# Side-chain changes in a minibinder against a winged helix-turn-helix regulator

A lone phenylalanine was the only aromatic residue in the binding site, a largely helical surface rich in leucine and isoleucine. The target was a winged helix-turn-helix transcriptional regulator from Flavobacteriaceae, possibly a single domain of the full protein, and the binder was a 72-residue minibinder that met it with two helices. All structures and changes in binding described here were computed, and none was checked by experiment.

Target sequence: MRYTYKNPENCPVTKIMSVVGGKWKFIILYIIRNSPKRFGQINQFIPSISNKVLTEQLRELEDDKIIQRRVLTDRIPVNVEYSLSAKGKQLVPLIELMGQLGENIS

Starting binder sequence: HDDDDDEDLLRLLRMMYRDFKKALKEYGKEEAANLAGDDGEEAEEAEREFEQIFEQLDEKYEEVRRRIRRNQ

In silico complex, binder last:
């Protein structure tokens, strides 16, 4: 049996995890696991998250040194990206297994 | 001060794992209940697949936890 999903938010597991209050951090880390993303790109993967909540979650992850915020250019437009820090990359093996399981179950 | 960095990472790891495992258990219960209404053999196969999945999760979680602790 399998569930197909394009967005982590639409996965039944992700919806259930929302009750425990930690779902946004897993989803954010999953989104940026392989490459840096801008705020708007992350928001597109999570349409239901408010800008206020996304900002708070990114700040908490940055404060814990799990992600890093990078300003990429000295020219207009200024490009700000979020990526896993070296510390945050230690979580990737688990995050990827969790995502693979969601794909295989679907 | 510096000790807090590794504890923050381990705390996040534990929370994510606990929450994901709980959600997966609830999802597996719902799938087994749905299949039992249609085909008991499929429900039993689904339960075995979830047991294997939980074993894989536990192994990966412990591996990641050990790597984090070794870097301390």
């Amino acid at each position: 049996m399998r569930y197909t999903y394009k967005n982590p938010e639409n996965c039944p597991v992700t919806k259930i995890m929302s009750v425990v209050g930690g779902k946004w951090k897993f989803i954010i880390l999953y989104i940026i696991r392989n490459s840096p993303k801008r705020f708007g790109q992350i928001n597109q993967f999570i349409p239901s998250i408010s800008n206020k909540v996304l900002t708070e979650q990114l700040r908490e992850l940055e404060d814990d040194k799990i992600i890093q915020r990078r300003v990429l250019t000295d020219r207009i437009p200024v490009n700000v990206e979020y990526s896993l820090s070296a510390k945050g990359k230690q979580l990737v093996p688990l995050i990827e297994l969790m995502g693979q399981l969601g794909e295989n179950i679907s | 001060h510096d000790d807090d960095d590794d504890e923050d990472l381990l705390r996040l790891l534990r929370m994510m794992y606990r929450d994901f495992k709980k959600a997966l258990k609830e999802y597996g219960k719902e799938e087994a209940a749905n299949l039992a209404g249609d085909d008991g053999e499929e429900a039993e196969e689904a339960e075995r697949e979830f047991e294997q999945i939980f074993e894989q999760l536990d192994e990966k979680y412990e591996e990641v936890r050990r790597r984090i602790r070794r870097n301390q």

Each mutant was built on, and compared with, the best design up to that point, called the working design.

## Phe20 to Trp

The binder carrying Phe20 to Trp was predicted to underperform the starting design. Phe20, in the first helix, had rested against target Met17 and Met98, whose flexible, nonpolar side chains suit an aromatic ring. The mutant could not be placed reliably on the target, so its contacts were unknown. The larger indole may have been too bulky for the space, and Phe20 was kept.

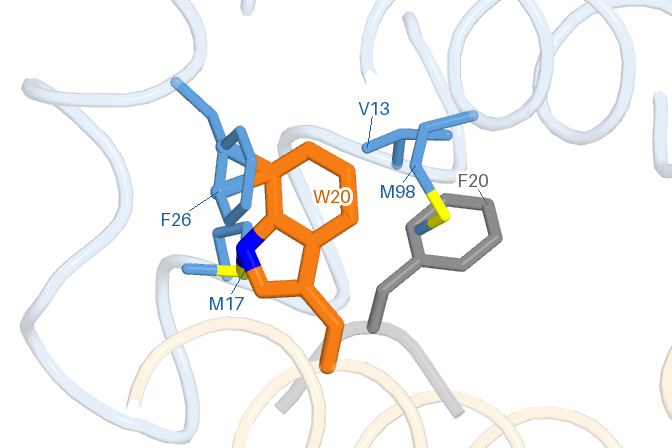
Binder Phe20 to Trp near target Val13, Met17, Phe26 and Met98, with the old side chain in gray, the new one in orange and target residues in blue. Each close-up shows one of several predicted models, with close polar atoms joined by dashes; the discussion ignores those that don't recur across predictions.

## Lys60 to Ile

The Lys60 to Ile mutant showed poorer predicted binding. Lys60, in the second helix, had lain across target Pro93, Leu94 and Leu97, and no dependable model of the complex emerged without it. Lysine can lay its hydrocarbon stem on such a patch while keeping its charge in water. The shorter, branched isoleucine perhaps lacked that reach, and it was not adopted.

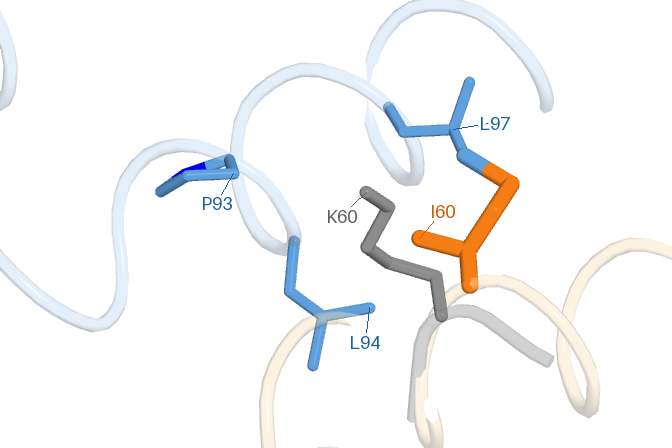
Binder Lys60 to Ile beside target Pro93, Leu94 and Leu97.

## Tyr61 to Leu

Following Tyr61 to Leu, the target was expected to be bound less well than by the working design. The tyrosine, in the second helix, had touched target Leu94, whereas the mutant's position on the target was uncertain. Leucine may have covered Leu94 less fully or supported the binder's own fold less well. Tyr61 stayed.

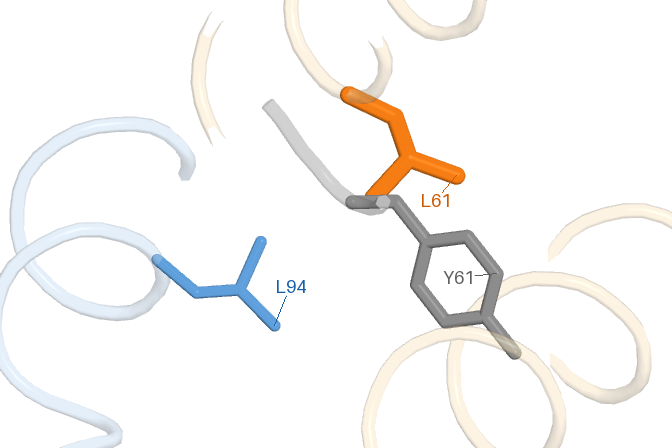
Binder Tyr61 to Leu next to target Leu94.

## Met15 to Ser, Ile53 to Lys and Arg67 to Gln

Against the target, the mutant combining Met15 to Ser, Ile53 to Lys and Arg67 to Gln was predicted to perform far better than the working design. In the second helix, Ile53 had met target Leu101, and the longer lysine reached Ile105 as well. Binder position 15, in the first helix, had no lasting contact before or after, while position 67, in the second, lost a marginal one with target Gln90. Elsewhere, binder Lys22 gained contact with target Val20, and binder Ala23 with target Met17.

The lysine stem plausibly suited this nonpolar edge of the site, but no mutation was tested alone, so none could be given the credit. All three entered the working design.

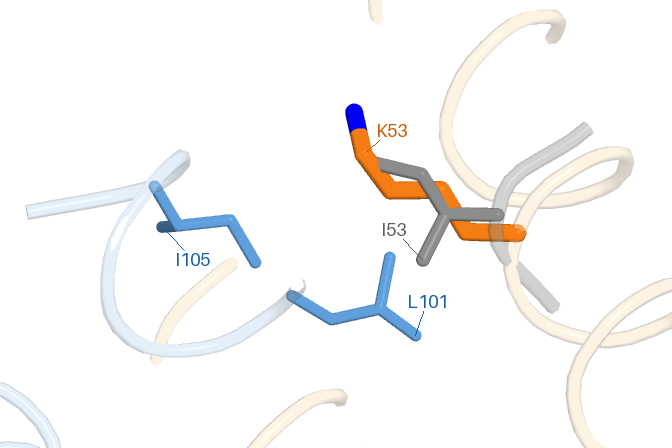
Binder Ile53 to Lys beside target Leu101 and Ile105.

## Tyr27 to Leu

Tyr27 to Leu was expected to strengthen the complex. Both side chains, in the first helix, sat against target Ile16 and Ile105. Binder Phe20 gained contact with target Leu101, while binder Met16, Tyr17 and Ala23 lost their hold on target Leu29, Leu94 and Ile16, respectively. The compact leucine may have fitted between the isoleucines more easily and let the helix settle differently. It was carried forward.

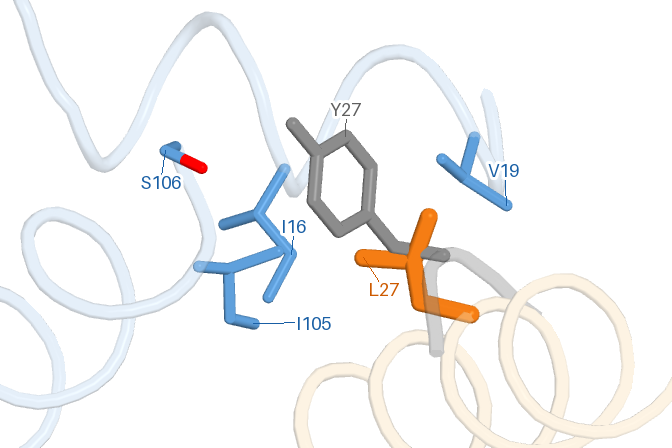
Binder Tyr27 to Leu among target Ile16, Val19, Ile105 and Ser106.

## Asp5 to Gln, Lys60 to Leu and Ile68 to Leu

The binder carrying Asp5 to Gln, Lys60 to Leu and Ile68 to Leu was predicted to fall far short of the working design. Binder Asp5 had formed a backbone hydrogen bond with target Lys87, binder Lys60 had covered target Pro93, Leu94 and Leu97, and binder Ile68 had touched target Gln90. The mutant yielded no trustworthy arrangement. The loss echoed the earlier aliphatic replacement of Lys60, although any of the three mutations could have contributed. None was kept.

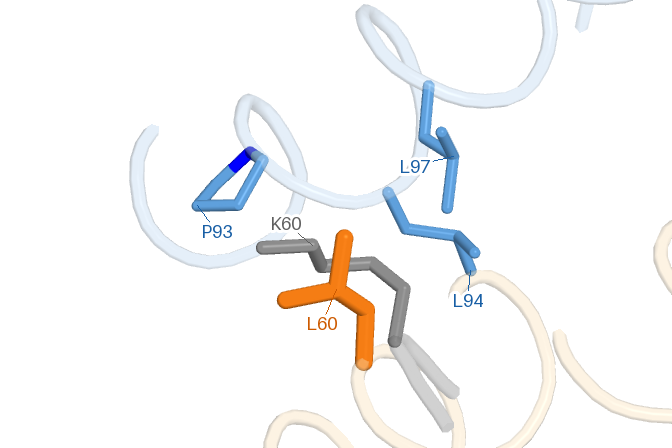
Binder Lys60 to Leu beside target Pro93, Leu94 and Leu97.

## Leu12 to Tyr, Tyr17 to Leu and Val64 to Gln

The mutant with Leu12 to Tyr, Tyr17 to Leu and Val64 to Gln showed much poorer predicted binding. In the first helix, Leu12 had nestled among target Lys25, Ile66 and Leu91, and Tyr17 had only grazed target Leu94. Val64, in the second helix, had met target Pro93. How the mutant sat on the target was unresolved. Crowding by the new tyrosine and a polar amide facing proline were both possible causes, but the effects could not be separated. The set was discarded.

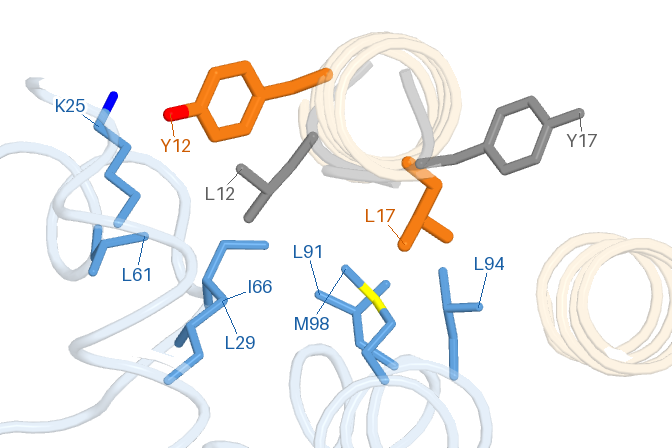
Binder Leu12 to Tyr and Tyr17 to Leu, overlaid on the earlier design's pose, with target Lys25, Leu29, Leu61, Ile66, Leu91, Leu94 and Met98.

## Asp19 to Asn

Following Asp19 to Asn, the target was expected to be bound about as well as before. Asp19, in the first helix, had lain against target Lys23. The neutral asparagine instead brushed target Met17, Val20, Gly21 and Gly22, and binder Ala23 regained contact with target Ile16. These light contacts may only have offset the loss of an acid beside a lysine. The working design kept Asp19.

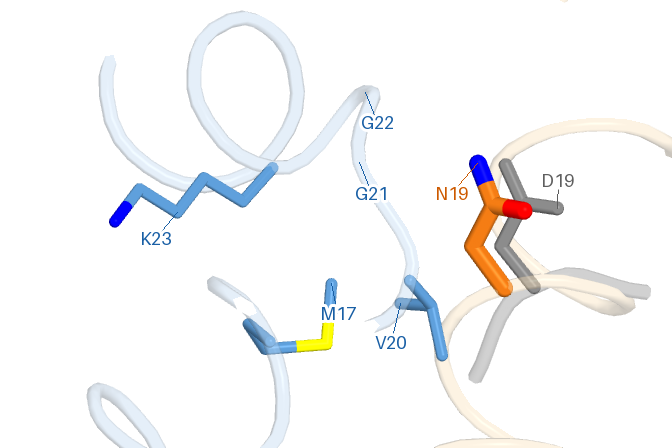
Binder Asp19 to Asn near target Met17, Val20, Gly21, Gly22 and Lys23.

## Met16 to Leu

Against the target, the Met16 to Leu mutant was predicted to perform better than the working design. The methionine, in the first helix, had reached target Phe26, Leu91 and Ile95. Leucine retained only Phe26, while binder Ala23 picked up target Ile16. Breadth of contact therefore did not explain the gain. Leucine favors helices and has less flexibility to lose on binding, which may have helped it sit snugly against the ring. It joined the working design.

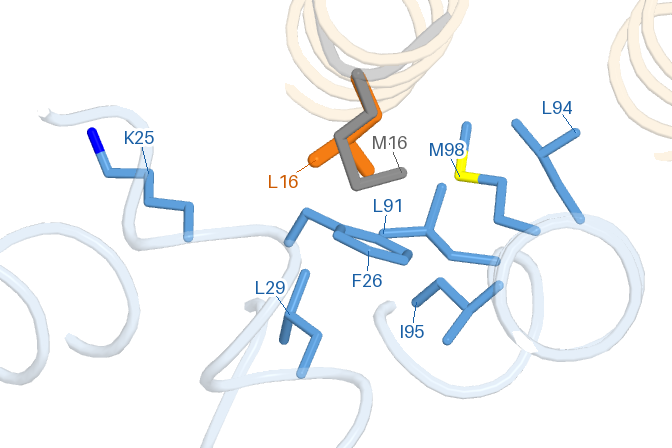
Binder Met16 to Leu facing target Phe26, with Lys25, Leu29, Leu91, Leu94, Ile95 and Met98 around it.

## Asp5 to Ser

Asp5 to Ser was expected to leave the strength of the complex essentially unchanged. Near the start of the first helix, serine preserved the backbone hydrogen bond with target Lys87, and binder Leu9 added contact with target Ile66. The bond evidently did not require an acidic side chain. With no clear gain, Asp5 was retained.

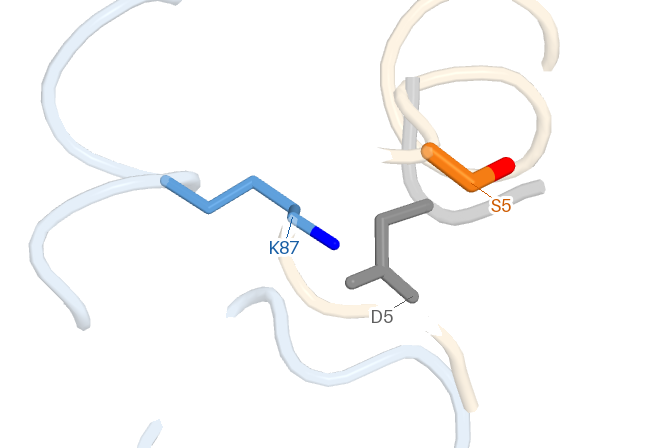
Binder Asp5 to Ser next to target Lys87.

## Leu9 to Phe

The binder carrying Leu9 to Phe was predicted to underperform the working design by a wide margin. Leu9, in the first helix, had been tucked against target Lys87, Gln90 and Leu91, and the mutant found no well-defined seat on the target. A rigid ring probably could not fit where leucine had met the target's helix so closely. Leu9 stayed.

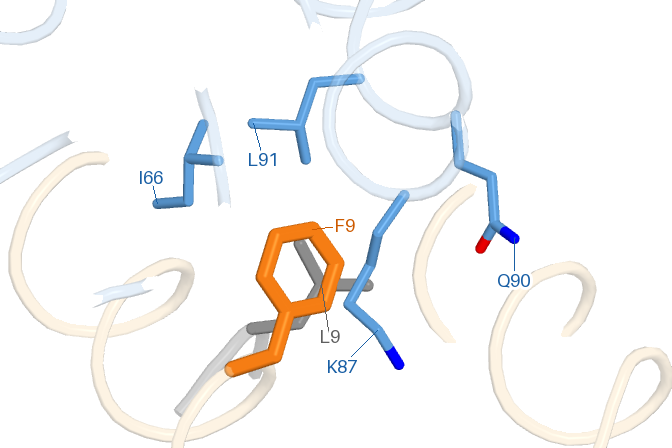
Binder Leu9 to Phe among target Ile66, Lys87, Gln90 and Leu91.

## Leu16 to Trp

The Leu16 to Trp mutant showed far poorer predicted binding. Binder Leu16 had rested on target Phe26, whereas the tryptophan gave no reliable model of the complex. Although aromatic rings often pair well, the space beside Phe26 was probably too small for an indole. The mutation was dropped.

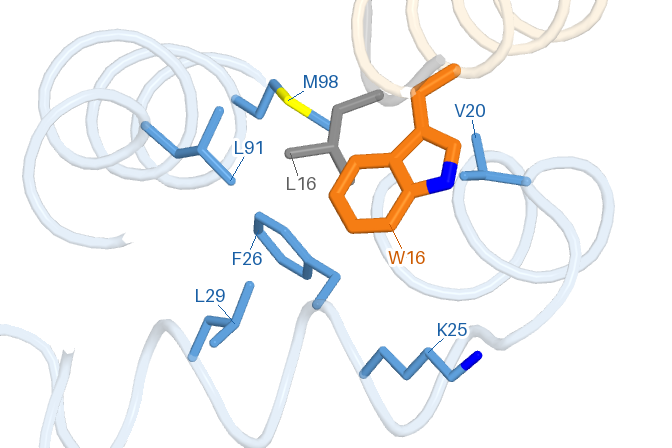
Binder Leu16 to Trp near target Val20, Lys25, Phe26, Leu29, Leu91 and Met98.

## Leu16 to Phe

Following Leu16 to Phe, the target was expected to be bound less well than by the working design. The new ring kept contact with target Phe26 and extended to Lys25, Leu29 and Ile95. Binder Asp19 shifted from target Lys23 to Val20, binder Phe20 gained target Met17, and binder Tyr61 gained target Leu94. The ring may have won these contacts by displacing the helix from a better fit. That reading agreed with the larger penalty for tryptophan, and Leu16 was kept.

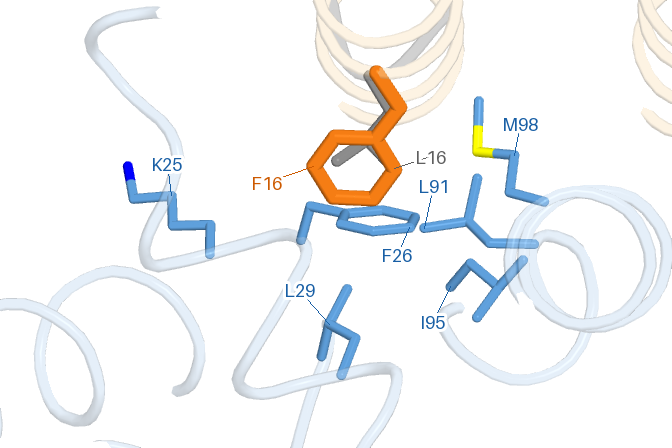
Binder Leu16 to Phe among target Lys25, Phe26, Leu29, Leu91, Ile95 and Met98.

## Leu12 to Phe

Against the target, the Leu12 to Phe mutant was predicted to perform worse than the working design. Binder Leu12 had touched target Ile66 and Leu91, to which phenylalanine added Lys25, Leu29 and Leu61. In the second helix, Leu57 and Tyr61 gained target Leu97 and Leu94, respectively. However, binder Asp5 lost its hydrogen bond with target Lys87, and binder Leu13 left target Leu94.

Binder Asp8 also moved away from the like-charged target Asp64, which should itself have been favorable. Together, these shifts suggested that the ring pried the start of the first helix off the target. Leu12 remained.

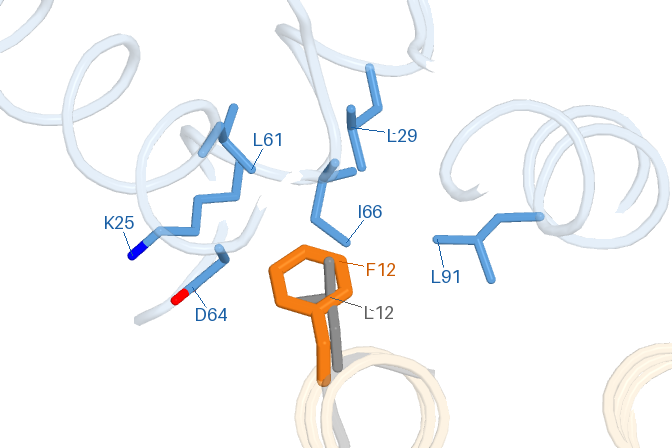
Binder Leu12 to Phe among target Lys25, Leu29, Leu61, Asp64, Ile66 and Leu91.

## Phe50 to Arg

Phe50 to Arg was expected to make little difference to the complex. Phe50, in the second helix, had touched target Ile105 in the starting design, but at this stage neither it nor arginine held a persistent contact. Binder Lys53 gained a hydrogen bond to the backbone of target Asn104 without a clear benefit. The position appeared peripheral enough to tolerate a charge, and Phe50 was left in place.

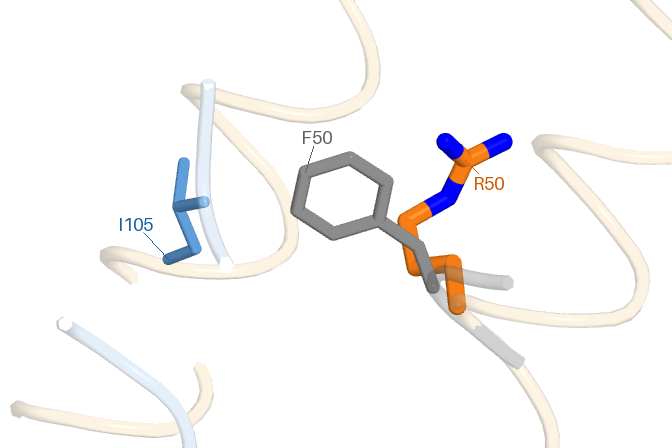
Binder Phe50 to Arg near target Ile105.

## Tyr17 to Phe

The binder carrying Tyr17 to Phe was predicted to do far worse than the working design. The tyrosine had made no regular contact with the target at this stage, whereas phenylalanine touched target Leu94, so the contacts did not account for the loss. The hydroxyl may have helped to orient the ring or stabilize the binder itself. The earlier triple mutant had also lacked it. Tyr17 was kept.

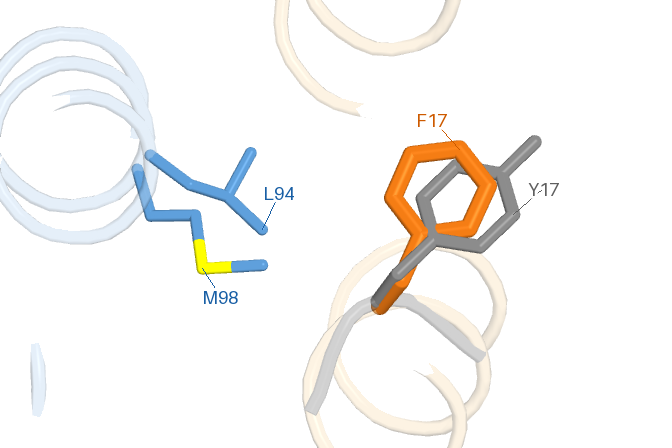
Binder Tyr17 to Phe near target Leu94 and Met98.

## Asp19 to Asn with Leu16 in place

The Asp19 to Asn mutant, now built on the binder containing Leu16, showed better predicted binding. Aspartate had again lain against target Lys23. This time asparagine settled on target Met17 and Gly21 and formed hydrogen bonds with the backbone of Ser18 and Gly21, as well as with the Ser18 side chain. Binder Ser15 also bonded to the backbone of target Gly21, while binder Leu16 gained target Gly22 and binder Leu9 gained target Ile66.

An amide can both donate and accept hydrogen bonds, which suits exposed backbone. Because the same mutation had been neutral alongside binder Met16, the leucine may have allowed the helix to approach closely enough for these bonds to form. Asn19 was adopted.

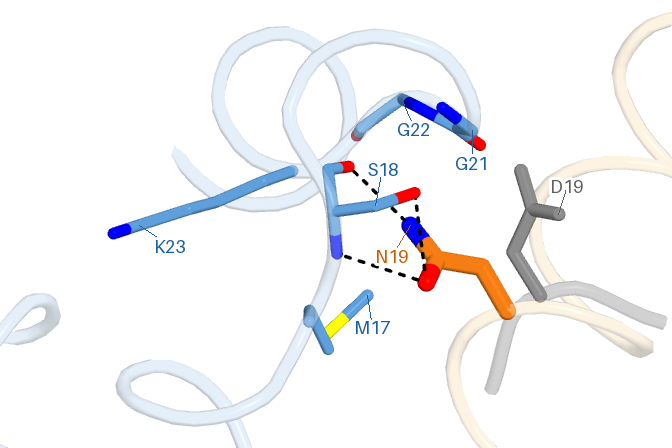
Binder Asp19 to Asn beside target Met17, Ser18, Gly21, Gly22 and Lys23.

## The resulting design

The best design overall carried Met15 to Ser, Met16 to Leu, Asp19 to Asn, Tyr27 to Leu, Ile53 to Lys and Arg67 to Gln. It was predicted to bind far better than the starting design, and its interface was modelled with confidence.

Final binder sequence: HDDDDDEDLLRLLRSLYRNFKKALKELGKEEAANLAGDDGEEAEEAEREFEQKFEQLDEKYEEVRRQIRRNQ

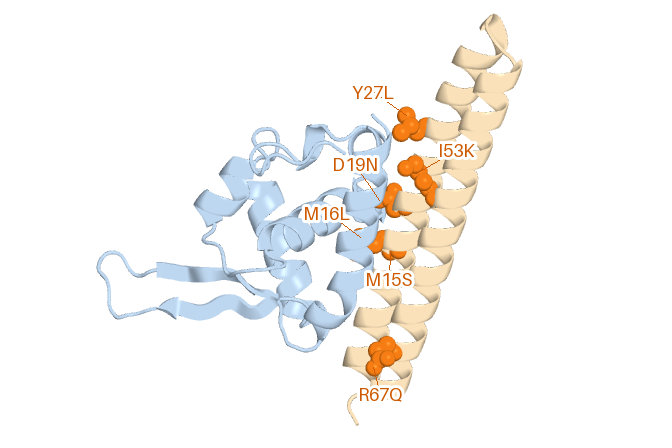
The final complex, with the target in pale blue, the binder in pale orange and the side chains that differ from the start as orange spheres.

## What the predictions favored against this target

The predictions favored a row of moderately sized nonpolar side chains along the binder's first helix. Leucines at positions 9 and 12 covered target Ile66 and Leu91, leucine at 16 met target Phe26, and leucine at 27 met target Pro12, Ile16 and Ile105. Phenylalanine at binder position 20 lay among target Val13, Met17, Met98 and Leu101. Within this row, asparagine at 19 and serine at 15 supplied hydrogen bonds to the target's Ser18 and Gly21 region, with asparagine favored only once Leu16 was present.

On the second helix, the preferred design laid the stem of Lys60 across target Pro93, Leu94 and Leu97, and that of Lys53 across target Leu101 and Ile105, although Lys53 was never tested alone. Binder positions 5 and 50 tolerated serine and arginine, respectively.

The predictions argued against aromatic rings at binder positions 9, 12 and 16, tryptophan at 20, and branched aliphatic replacements for Lys60. They also disfavored replacing binder Tyr17 or Tyr61, despite their sparse contacts. Throughout, a close fit appeared to matter more than how many target residues a side chain could touch.